The starting design is a 64-residue minibinder that rests two helices against its target, a GIY-YIG domain-containing protein from Paenibacillus. All structures and outcomes described here come from computational predictions of the binding interface, and none is measured.

Target sequence: MKNTEQRKALVEQYQDRKREMGVYRIVHVTTNRSFIGSSINLDAAWNLQRFGLNMGNHPCVRLQAAWKLDGEAAFRYETVELLKTGDDVKYDYKDHQLLPEHERRSITKQYKKDLAKLEETCIELERQAGAELFND

Starting binder sequence: MSRAEKLARLRMFRRMYDRMARELEKSGDPEEAAKQLSWISEAIDVFEFEIEDDDDDEDDDDDD

Backbone model:
């Protein structure tokens, strides 16, 4: 029990920082082919992507196939664009969890829309630049 | 990704959190334990965000 309290306090200290939202790319370094995605937490997104790819259950079949063939070392992770958040977001999207449910859900829906729009914009820019995407 | 696939991954990460918490309480390294559990907690937050119903409002969400 005392170790549980100590662990929880340390988790809070470790998480005392803002989680950046935005668009990322995973680049296959030998072909320069990219996978474009978005997330409310760009650091967590890389951990999640590696976890899913290492387990063999990533939803992008073509990225999964390249990962299985060449391994993690053949890829790099980059931030493409940050989503600007308001001054009232200190840590992440859950900073509003004490609001009434309909307001919290409205804020979550807005973040989903903003991230989807930013992701679509970044994908289109990559295609216009001639990039080959695993997304296609 | 379908809602069902997102829910399956959320359950997987929650099980992973519980398993890791039990194992790391044995380790005697609370800073490493906190670091590992923090990223799993953040992964859970990402899937909770993606699962929250904004695109499925047209369908009935039957209680189970």
């Amino acid at each position: 029990m005392k170790n549980t309290e100590q662990r929880k306090a340390l988790v809070e200290q470790y998480q005392d920082r803002k989680r950046e939202m935005g668009v990322y790319r995973i680049v296959h370094v030998t072909t320069n082919r990219s996978f474009i995605g978005s997330s409310i937490n760009l650091d967590a997104a890389w951990n999640l992507q590696r976890f899913g790819l290492n387990m063999g259950n990533h939803p992008c079949v073509r990225l999964q196939a390249a990962w299985k063939l060449d391994g993690e070392a053949a890829f790099r992770y980059e931030t493409v664009e940050l989503l600007k958040t308001g001054d009232d977001v200190k840590y992440d999207y859950k900073d509003h969890q004490l609001l009434p449910e309909h307001e919290r859900r409205s804020i979550t829906k807005q973040y989903k829309k903003d991230l989807a729009k930013l992701e679509e914009t970044c994908i289109e820019l990559e295609r216009q630049a001639g990039a080959e995407l695993f997304n296609d | 990704m379908s809602r069902a696939e997102k829910l399956a991954r959320l359950r997987m990460f929650r099980r992973m959190y519980d398993r890791m918490a039990r194992e790391l309480e044995k380790s005697g390294d609370p800073e490493e334990a906190a670091k590992q559990l923090s990223w799993i907690s953040e992964a859970i937050d990402v899937f909770e965000f993606e699962i929250e119903d904004d695109d499925d409002d047209e369908d009935d969400d039957d209680d189970d």

The binder's first helix lays Met12, Phe13 and Met16 against the target's Phe51. Its second helix runs from the target's Leu10 and Tyr14, past Leu48, to a patch around Ile40 and Lys112. Each variant is built on and compared with the reference, the best design so far.

## Variant 1

What happens with alanine in place of the binder's Glu25, leucine for Phe47, isoleucine for Phe49 and glutamine for Glu50? On the target, Glu25 hydrogen-bonds to Thr4, Phe47 touches Leu48, Phe49 nestles among Ile40, Tyr93, Thr108, Tyr111, Lys112 and Leu115, and Glu50 makes a backbone hydrogen bond with Lys112.

Predicted binding is reduced, and no reliable pose emerges. Losing the well-surrounded ring at 49 is one possible cause.

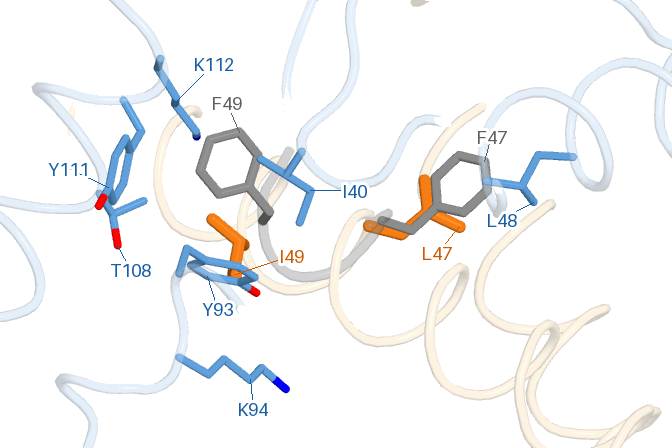
Binder Ile49 and Leu47 laid onto the earlier pose near target Ile40, Leu48 and Lys112, with old side chains gray, new ones orange and target residues blue. Throughout, dashed lines are the polar contacts of just the one model drawn; the discussion ignores those that don't recur across predictions.

## Variant 2

How does proline fare in place of the binder's Glu31, which only grazes the target's Leu10?

This variant is expected to be a weaker binder, and its placement is uncertain. Proline lacks a backbone amide hydrogen and, directly after the binder's Pro30, may distort the start of the second helix.

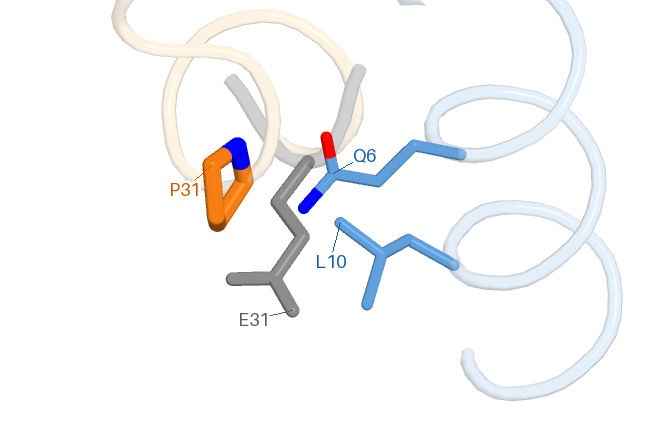
Proline in place of binder Glu31, with target Gln6 and Leu10.

## Variant 3

What about arginine in place of the binder's Tyr17, leucine for Glu25, arginine for Lys35 and tryptophan for Phe49? On the target, Tyr17 brushes Arg7, Glu25 bonds to Thr4, Lys35 leans on Tyr14 and Phe49 fills the Ile40 patch.

Predicted binding is weaker, again without a dependable pose. Both unsettled four-mutation variants replace Phe49, which makes that change suspect without isolating it.

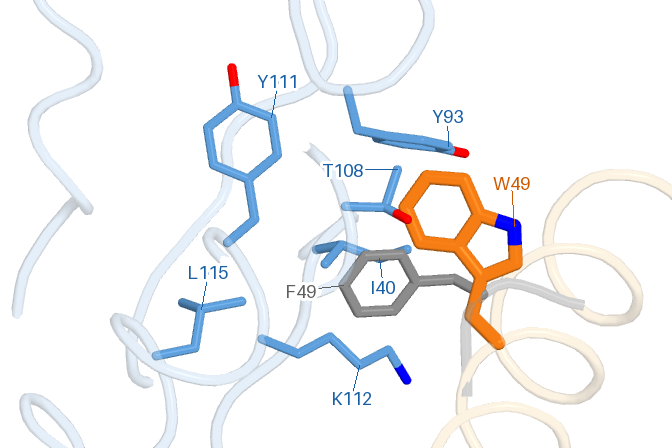
Tryptophan in place of binder Phe49, with target Ile40, Tyr93, Thr108 and Lys112.

## Variant 4

What follows from just arginine in place of the binder's Lys35 and leucine in place of Phe47? The old residues rest on the target's Tyr14 and Leu48, respectively.

Predicted binding is improved, and this becomes the reference. Both contacts persist, and Arg35 adds a hydrogen bond to the target's Tyr14, plausibly helped by its longer reach. The binder's Met1 also meets target Pro59, while binder Trp39 leaves target Phe51. Neither mutation can be credited alone.

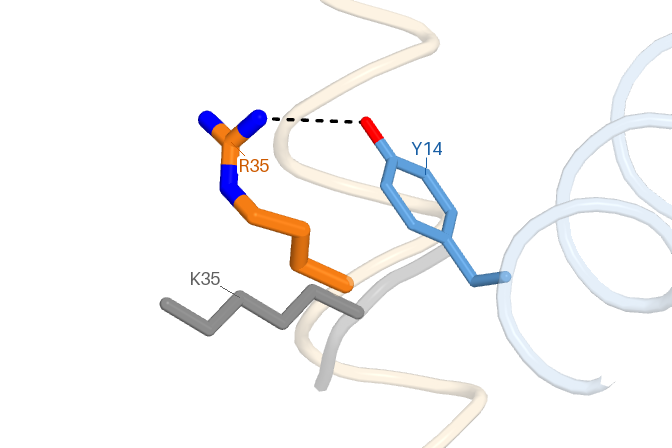
Arginine in place of binder Lys35, with target Tyr14.

## Variant 5

How does the design respond to glutamate in place of both Met1 and Trp39? These binder residues touch the target's Pro59 and Asn47, respectively.

The result is expected to be a stronger binder, so both mutations carry forward. Glu1 stays on the target's Pro59. Glu39 lies against the target's Asn47 and Phe51 and forms a salt bridge with Arg50, a charge pairing that tryptophan cannot offer and a likely contributor. The binder's Arg35 loses its hold on target Tyr14, so that contact seems dispensable.

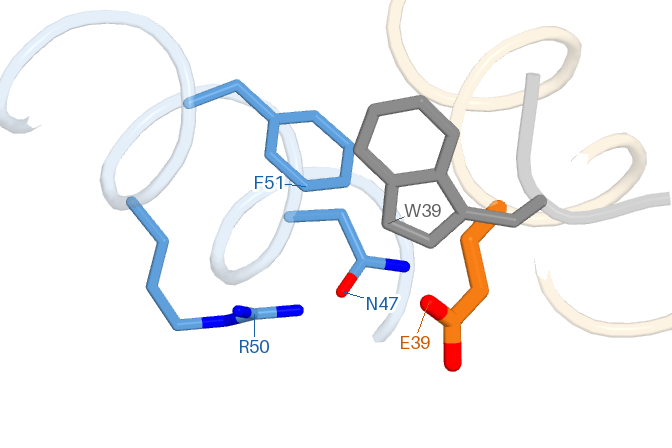
Glutamate in place of binder Trp39, with target Asn47, Arg50 and Phe51.

## Variant 6

What does glutamate do in place of the binder's Met16, which lies against the target's Phe51?

Predicted binding is stronger, making this the new reference. Glu16 rests on the target's Met55, the binder's Met20 takes over at Phe51, and binder Asp56 gains a salt bridge with target Lys109. The benefit may come from this rearrangement, since glutamate has no positive partner here.

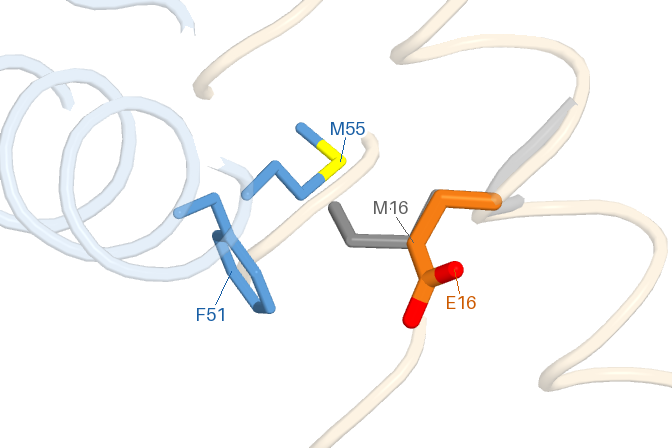
Glutamate in place of binder Met16, with target Phe51 and Met55.

## Variant 7

What comes of glutamate in place of the binder's Met12, leucine for Glu25, valine for Pro30 and serine for Glu42? In the reference, Met12 touches the target's Asn57, Glu25 bonds to Thr4, Pro30 meets Gln6, and Glu42 pairs with Arg17 while touching Ala44.

Predicted binding is improved, and all four mutations are kept. Glu12 and Ser42 hydrogen-bond to the target's Asn57 and Asn47, respectively, while Leu25 and Val30 have no lasting contact. Other contacts with the target's Leu10, Tyr14 and Lys109 fade. Polar partners for the two asparagine amides may outweigh these losses, though the individual contributions are unknown.

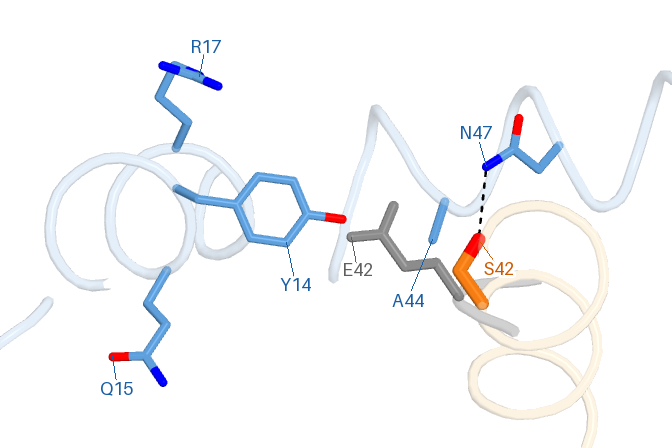
Serine in place of binder Glu42, with target Arg17, Ala44 and Asn47.

## Variant 8

What is the effect of tyrosine in place of the binder's Glu1 and tryptophan in place of Glu12? The first touches the target's Pro59, and the second hydrogen-bonds to Asn57.

Predicted binding is greatly reduced, with no trustworthy pose. A bulky indole at 12 may crowd the target's Asn57 and forfeit the bond, although tyrosine could share the blame.

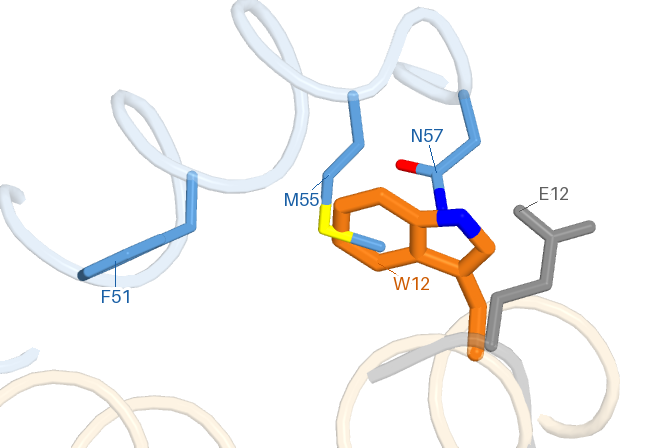
Tryptophan in place of binder Glu12, laid onto the earlier pose near target Phe51, Met55 and Asn57.

## Variant 9

What happens with aspartate in place of the binder's Glu12, alanine for Glu39, tryptophan for Ala43 and methionine for Asp56? On the target, Glu12 bonds to Asn57, Glu39 pairs with Arg50, Ala43 sits against Asn47 and Leu48, and Asp56 pairs with Arg105.

This is expected to be a much weaker binder, and it finds no convincing position. Removing the acids at 39 and 56 rules out their salt bridges, and tryptophan probably needs more room than position 43 offers.

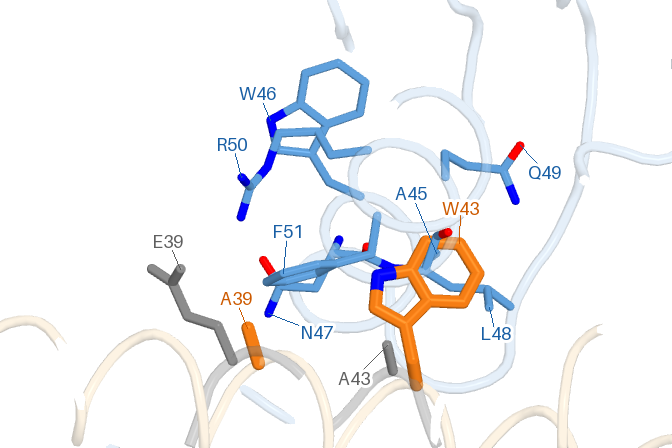
Binder Trp43 and Ala39 laid onto the earlier pose near target Asn47, Leu48, Arg50 and Phe51.

## Variant 10

How does aspartate fare in place of the binder's Glu52, which forms a salt bridge with the target's Arg104?

Predicted binding is essentially unchanged, and the reference stands. The shorter acid makes no consistent contact, suggesting that this bridge adds little.

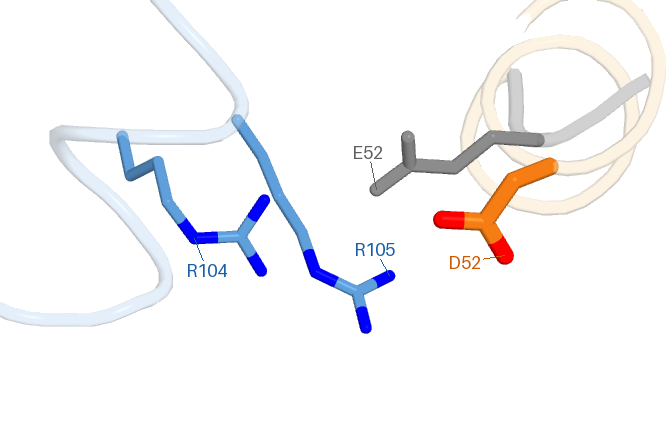
Aspartate in place of binder Glu52, with target Arg104 and Arg105.

## Variant 11

What about phenylalanine in place of the binder's Glu1 and tryptophan in place of Asp57? Glu1 rests on the target's Pro59, while Asp57 only skims Lys109.

Predicted binding is weaker. Each ring merely repeats the old contact, and the binder's Arg9 leaves target Pro59 while gaining hydrogen bonds to Asn57. The contacts do not clearly explain the decline.

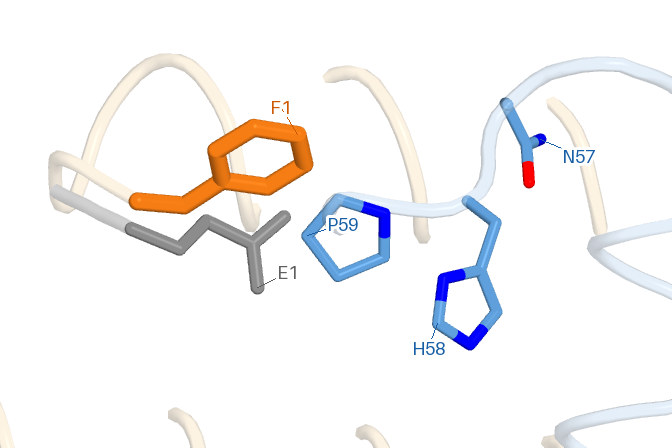
Phenylalanine in place of binder Glu1, with target Asn57, His58 and Pro59.

## Variant 12

What follows from alanine in place of the binder's Ser38 and glycine in place of Asp53? Ser38 hardly reaches the target's Tyr14, whereas Asp53 forms a salt bridge with Lys112.

Predicted binding stays about level, so neither mutation is kept. Ala38 has no stable contact and Gly53 only brushes the target's Lys112, so this bridge also appears expendable.

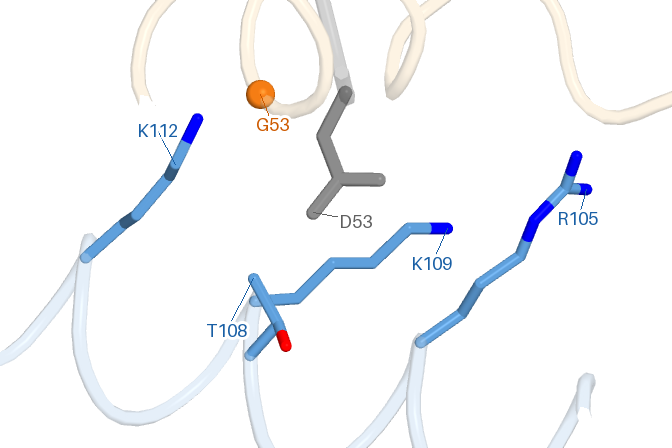
Glycine in place of binder Asp53, with target Arg105, Thr108, Lys109 and Lys112.

## Variant 13

How does glycine in place of the binder's Asp53 combine with isoleucine in place of Asp56? These acids pair with the target's Lys112 and Arg105, respectively.

Again predicted binding is about unchanged, and the reference remains. Ile56 lies along the target's Arg105, Thr108 and Lys109. The target's Lys112 loses binder Phe49 but gains a backbone hydrogen bond with Gly53 and salt bridges with binder Asp54 and Asp57. Neighboring acids seem able to substitute for one another.

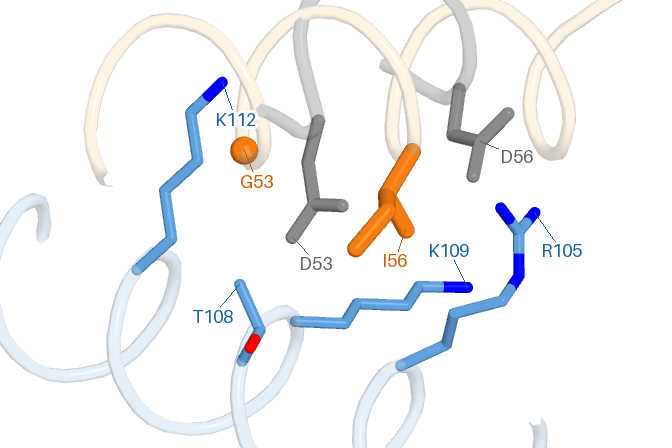
Isoleucine and glycine in place of binder Asp56 and Asp53, with target Arg105, Thr108, Lys109 and Lys112.

## Variant 14

What comes of valine in place of the binder's Ile40 and tryptophan in place of Phe49? Binder Ile40 touches the target's Phe51, while Phe49 contacts the target's Ile40, Thr108 and Lys112, with a backbone hydrogen bond to that lysine.

Predicted binding is reduced. Val40 still meets the target's Phe51, and Trp49 keeps the old neighbors and adds target Tyr93, but the backbone bond disappears. The larger ring may fit less well, or valine may cover less surface.

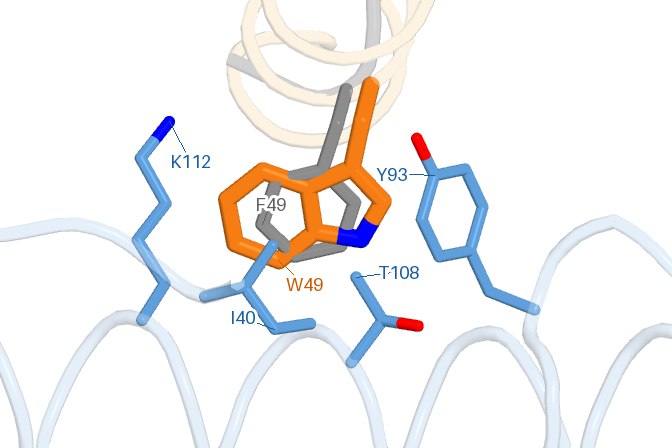
Tryptophan in place of binder Phe49, with target Ile40, Tyr93, Thr108 and Lys112.

## Variant 15

What is the effect of tyrosine in place of the binder's Val46 and glycine in place of Asp56? Val46 sits against the target's Ala44 and Leu48, and Asp56 pairs with Arg105.

Predicted binding is far weaker. Tyr46 adds hydrogen bonds with the target's Ser39 and Tyr93, and Gly56 keeps only a backbone bond with Arg105. The binder's Phe49 loses its backbone bond with target Lys112. Despite its extra contacts, tyrosine may be too large here, and glycine may loosen the helix.

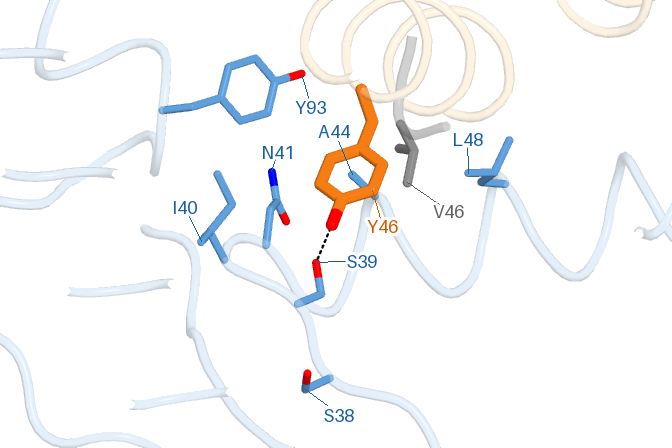
Tyrosine in place of binder Val46, with target Ser39, Ala44, Leu48 and Tyr93.

## Variant 16

How does the design respond to tyrosine in place of the binder's Glu1 and leucine in place of Met20? The old residues touch the target's Pro59 and Phe51, respectively.

It is expected to be a weaker binder. Both contacts survive, and the binder's Arg9 gains hydrogen bonds to target Asn57, so the cause is unclear. Predicted binding has fallen with each aromatic at position 1, though always alongside another mutation.

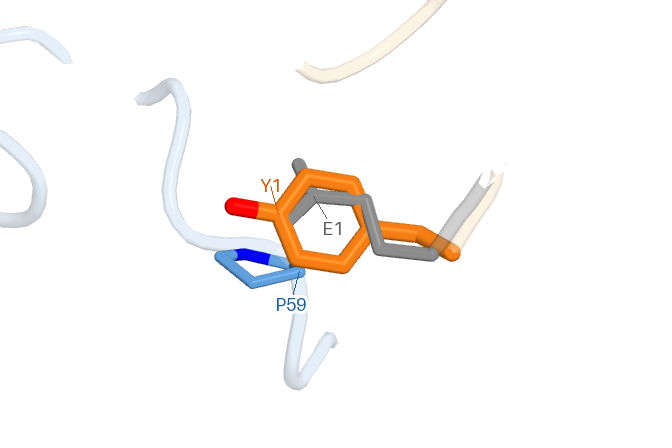
Tyrosine in place of binder Glu1, with target Pro59.

## Variant 17

What happens with tyrosine in place of the binder's Phe13 and alanine in place of Phe49? Phe13 lies among the target's Leu48, Phe51, Gly52 and Met55, and Phe49 occupies the target's Ile40 patch.

Predicted binding is sharply reduced, and the binder shifts. Tyr13 keeps its neighbors and adds a hydrogen bond to target Asn57, but Ala49 retains only the backbone bond with target Lys112. The binder's Met20 and Glu39 leave target Phe51, and its Glu52 leaves target Arg104. Losing the ring at 49 probably removes an anchor, though the new hydroxyl could also contribute.

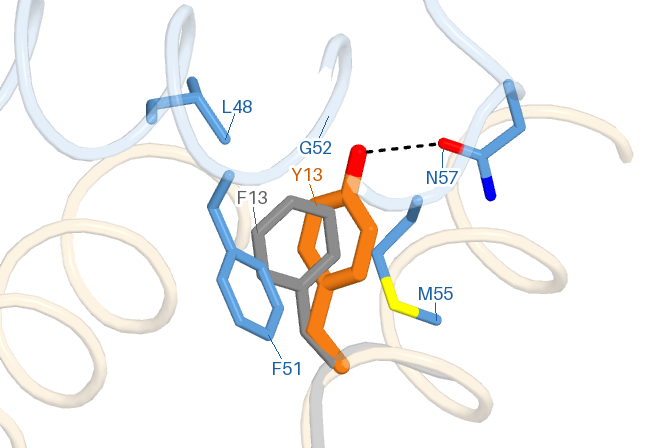
Tyrosine in place of binder Phe13, with the old binder laid onto the new pose near target Leu48, Phe51, Met55 and Asn57.

## Variant 18

What does isoleucine do by itself in place of the binder's Asp56, the partner of the target's Arg105?

Predicted binding shows no real change, and the mutation is left behind. Ile56 just grazes the target's Lys109. Losing this salt bridge is therefore unlikely to explain, by itself, the large declines in variants 9 and 15.

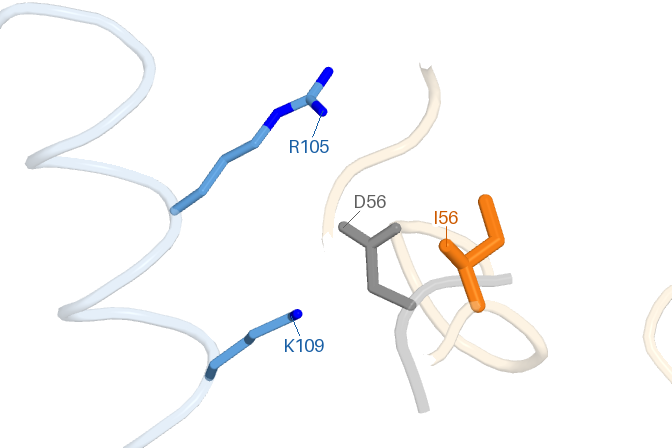
Isoleucine in place of binder Asp56, with target Arg105 and Lys109.

## Variant 19

How does aspartate fare in place of the binder's Gly28, a loop residue with no regular target contact?

Predicted binding is much the same, so the reference holds. Asp28 also stays clear of the target, which probably explains the indifference, although binder Phe13 loses touch with target Met55.

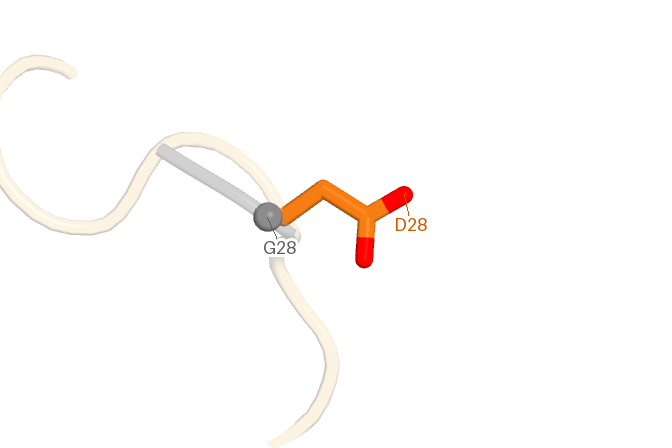
Aspartate in place of binder Gly28, with the old binder laid onto the new pose and no target residue near enough to draw.

## What this target wants

The best design overall is variant 7, which accumulates the mutations of variants 4 through 7. Its interface is confidently modeled, and its predicted binding is far stronger than that of the starting design.

Final binder sequence: ESRAEKLARLREFRREYDRMARELLKSGDVEEAARQLSEISSAIDVLEFEIEDDDDDEDDDDDD

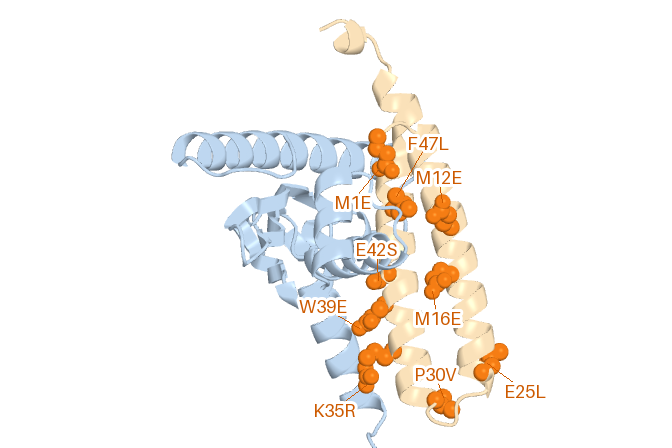
The final complex, with the target pale blue, the binder pale orange and side chains that differ from the start as orange spheres.

The predictions favor a closely fitted nonpolar core. The binder's Phe13, Met20, Ile40, Ala43, Val46 and Leu47 cover the target surface around Leu48 and Phe51, while binder Phe49 anchors against the target's Ile40, Thr108 and Lys112. Every variant replacing Phe49 has weaker predicted binding, although none changes it alone.

Around that core, the predictions favor polar binder residues: glutamate at 39 for the target's Arg50, glutamate at 12 for Asn57 and serine at 42 for Asn47. Glutamate at 16 is the only gain traced to a single mutation. The binder's acids at 52, 53 and 56 complement the target's Arg104, Lys112 and Arg105, but each appears replaceable.

The predictions disfavor proline at binder position 31 and, less certainly because other mutations accompany them, aromatic rings at 1, 12, 43 and 46. Here, a larger side chain or an extra contact is no assurance of stronger predicted binding.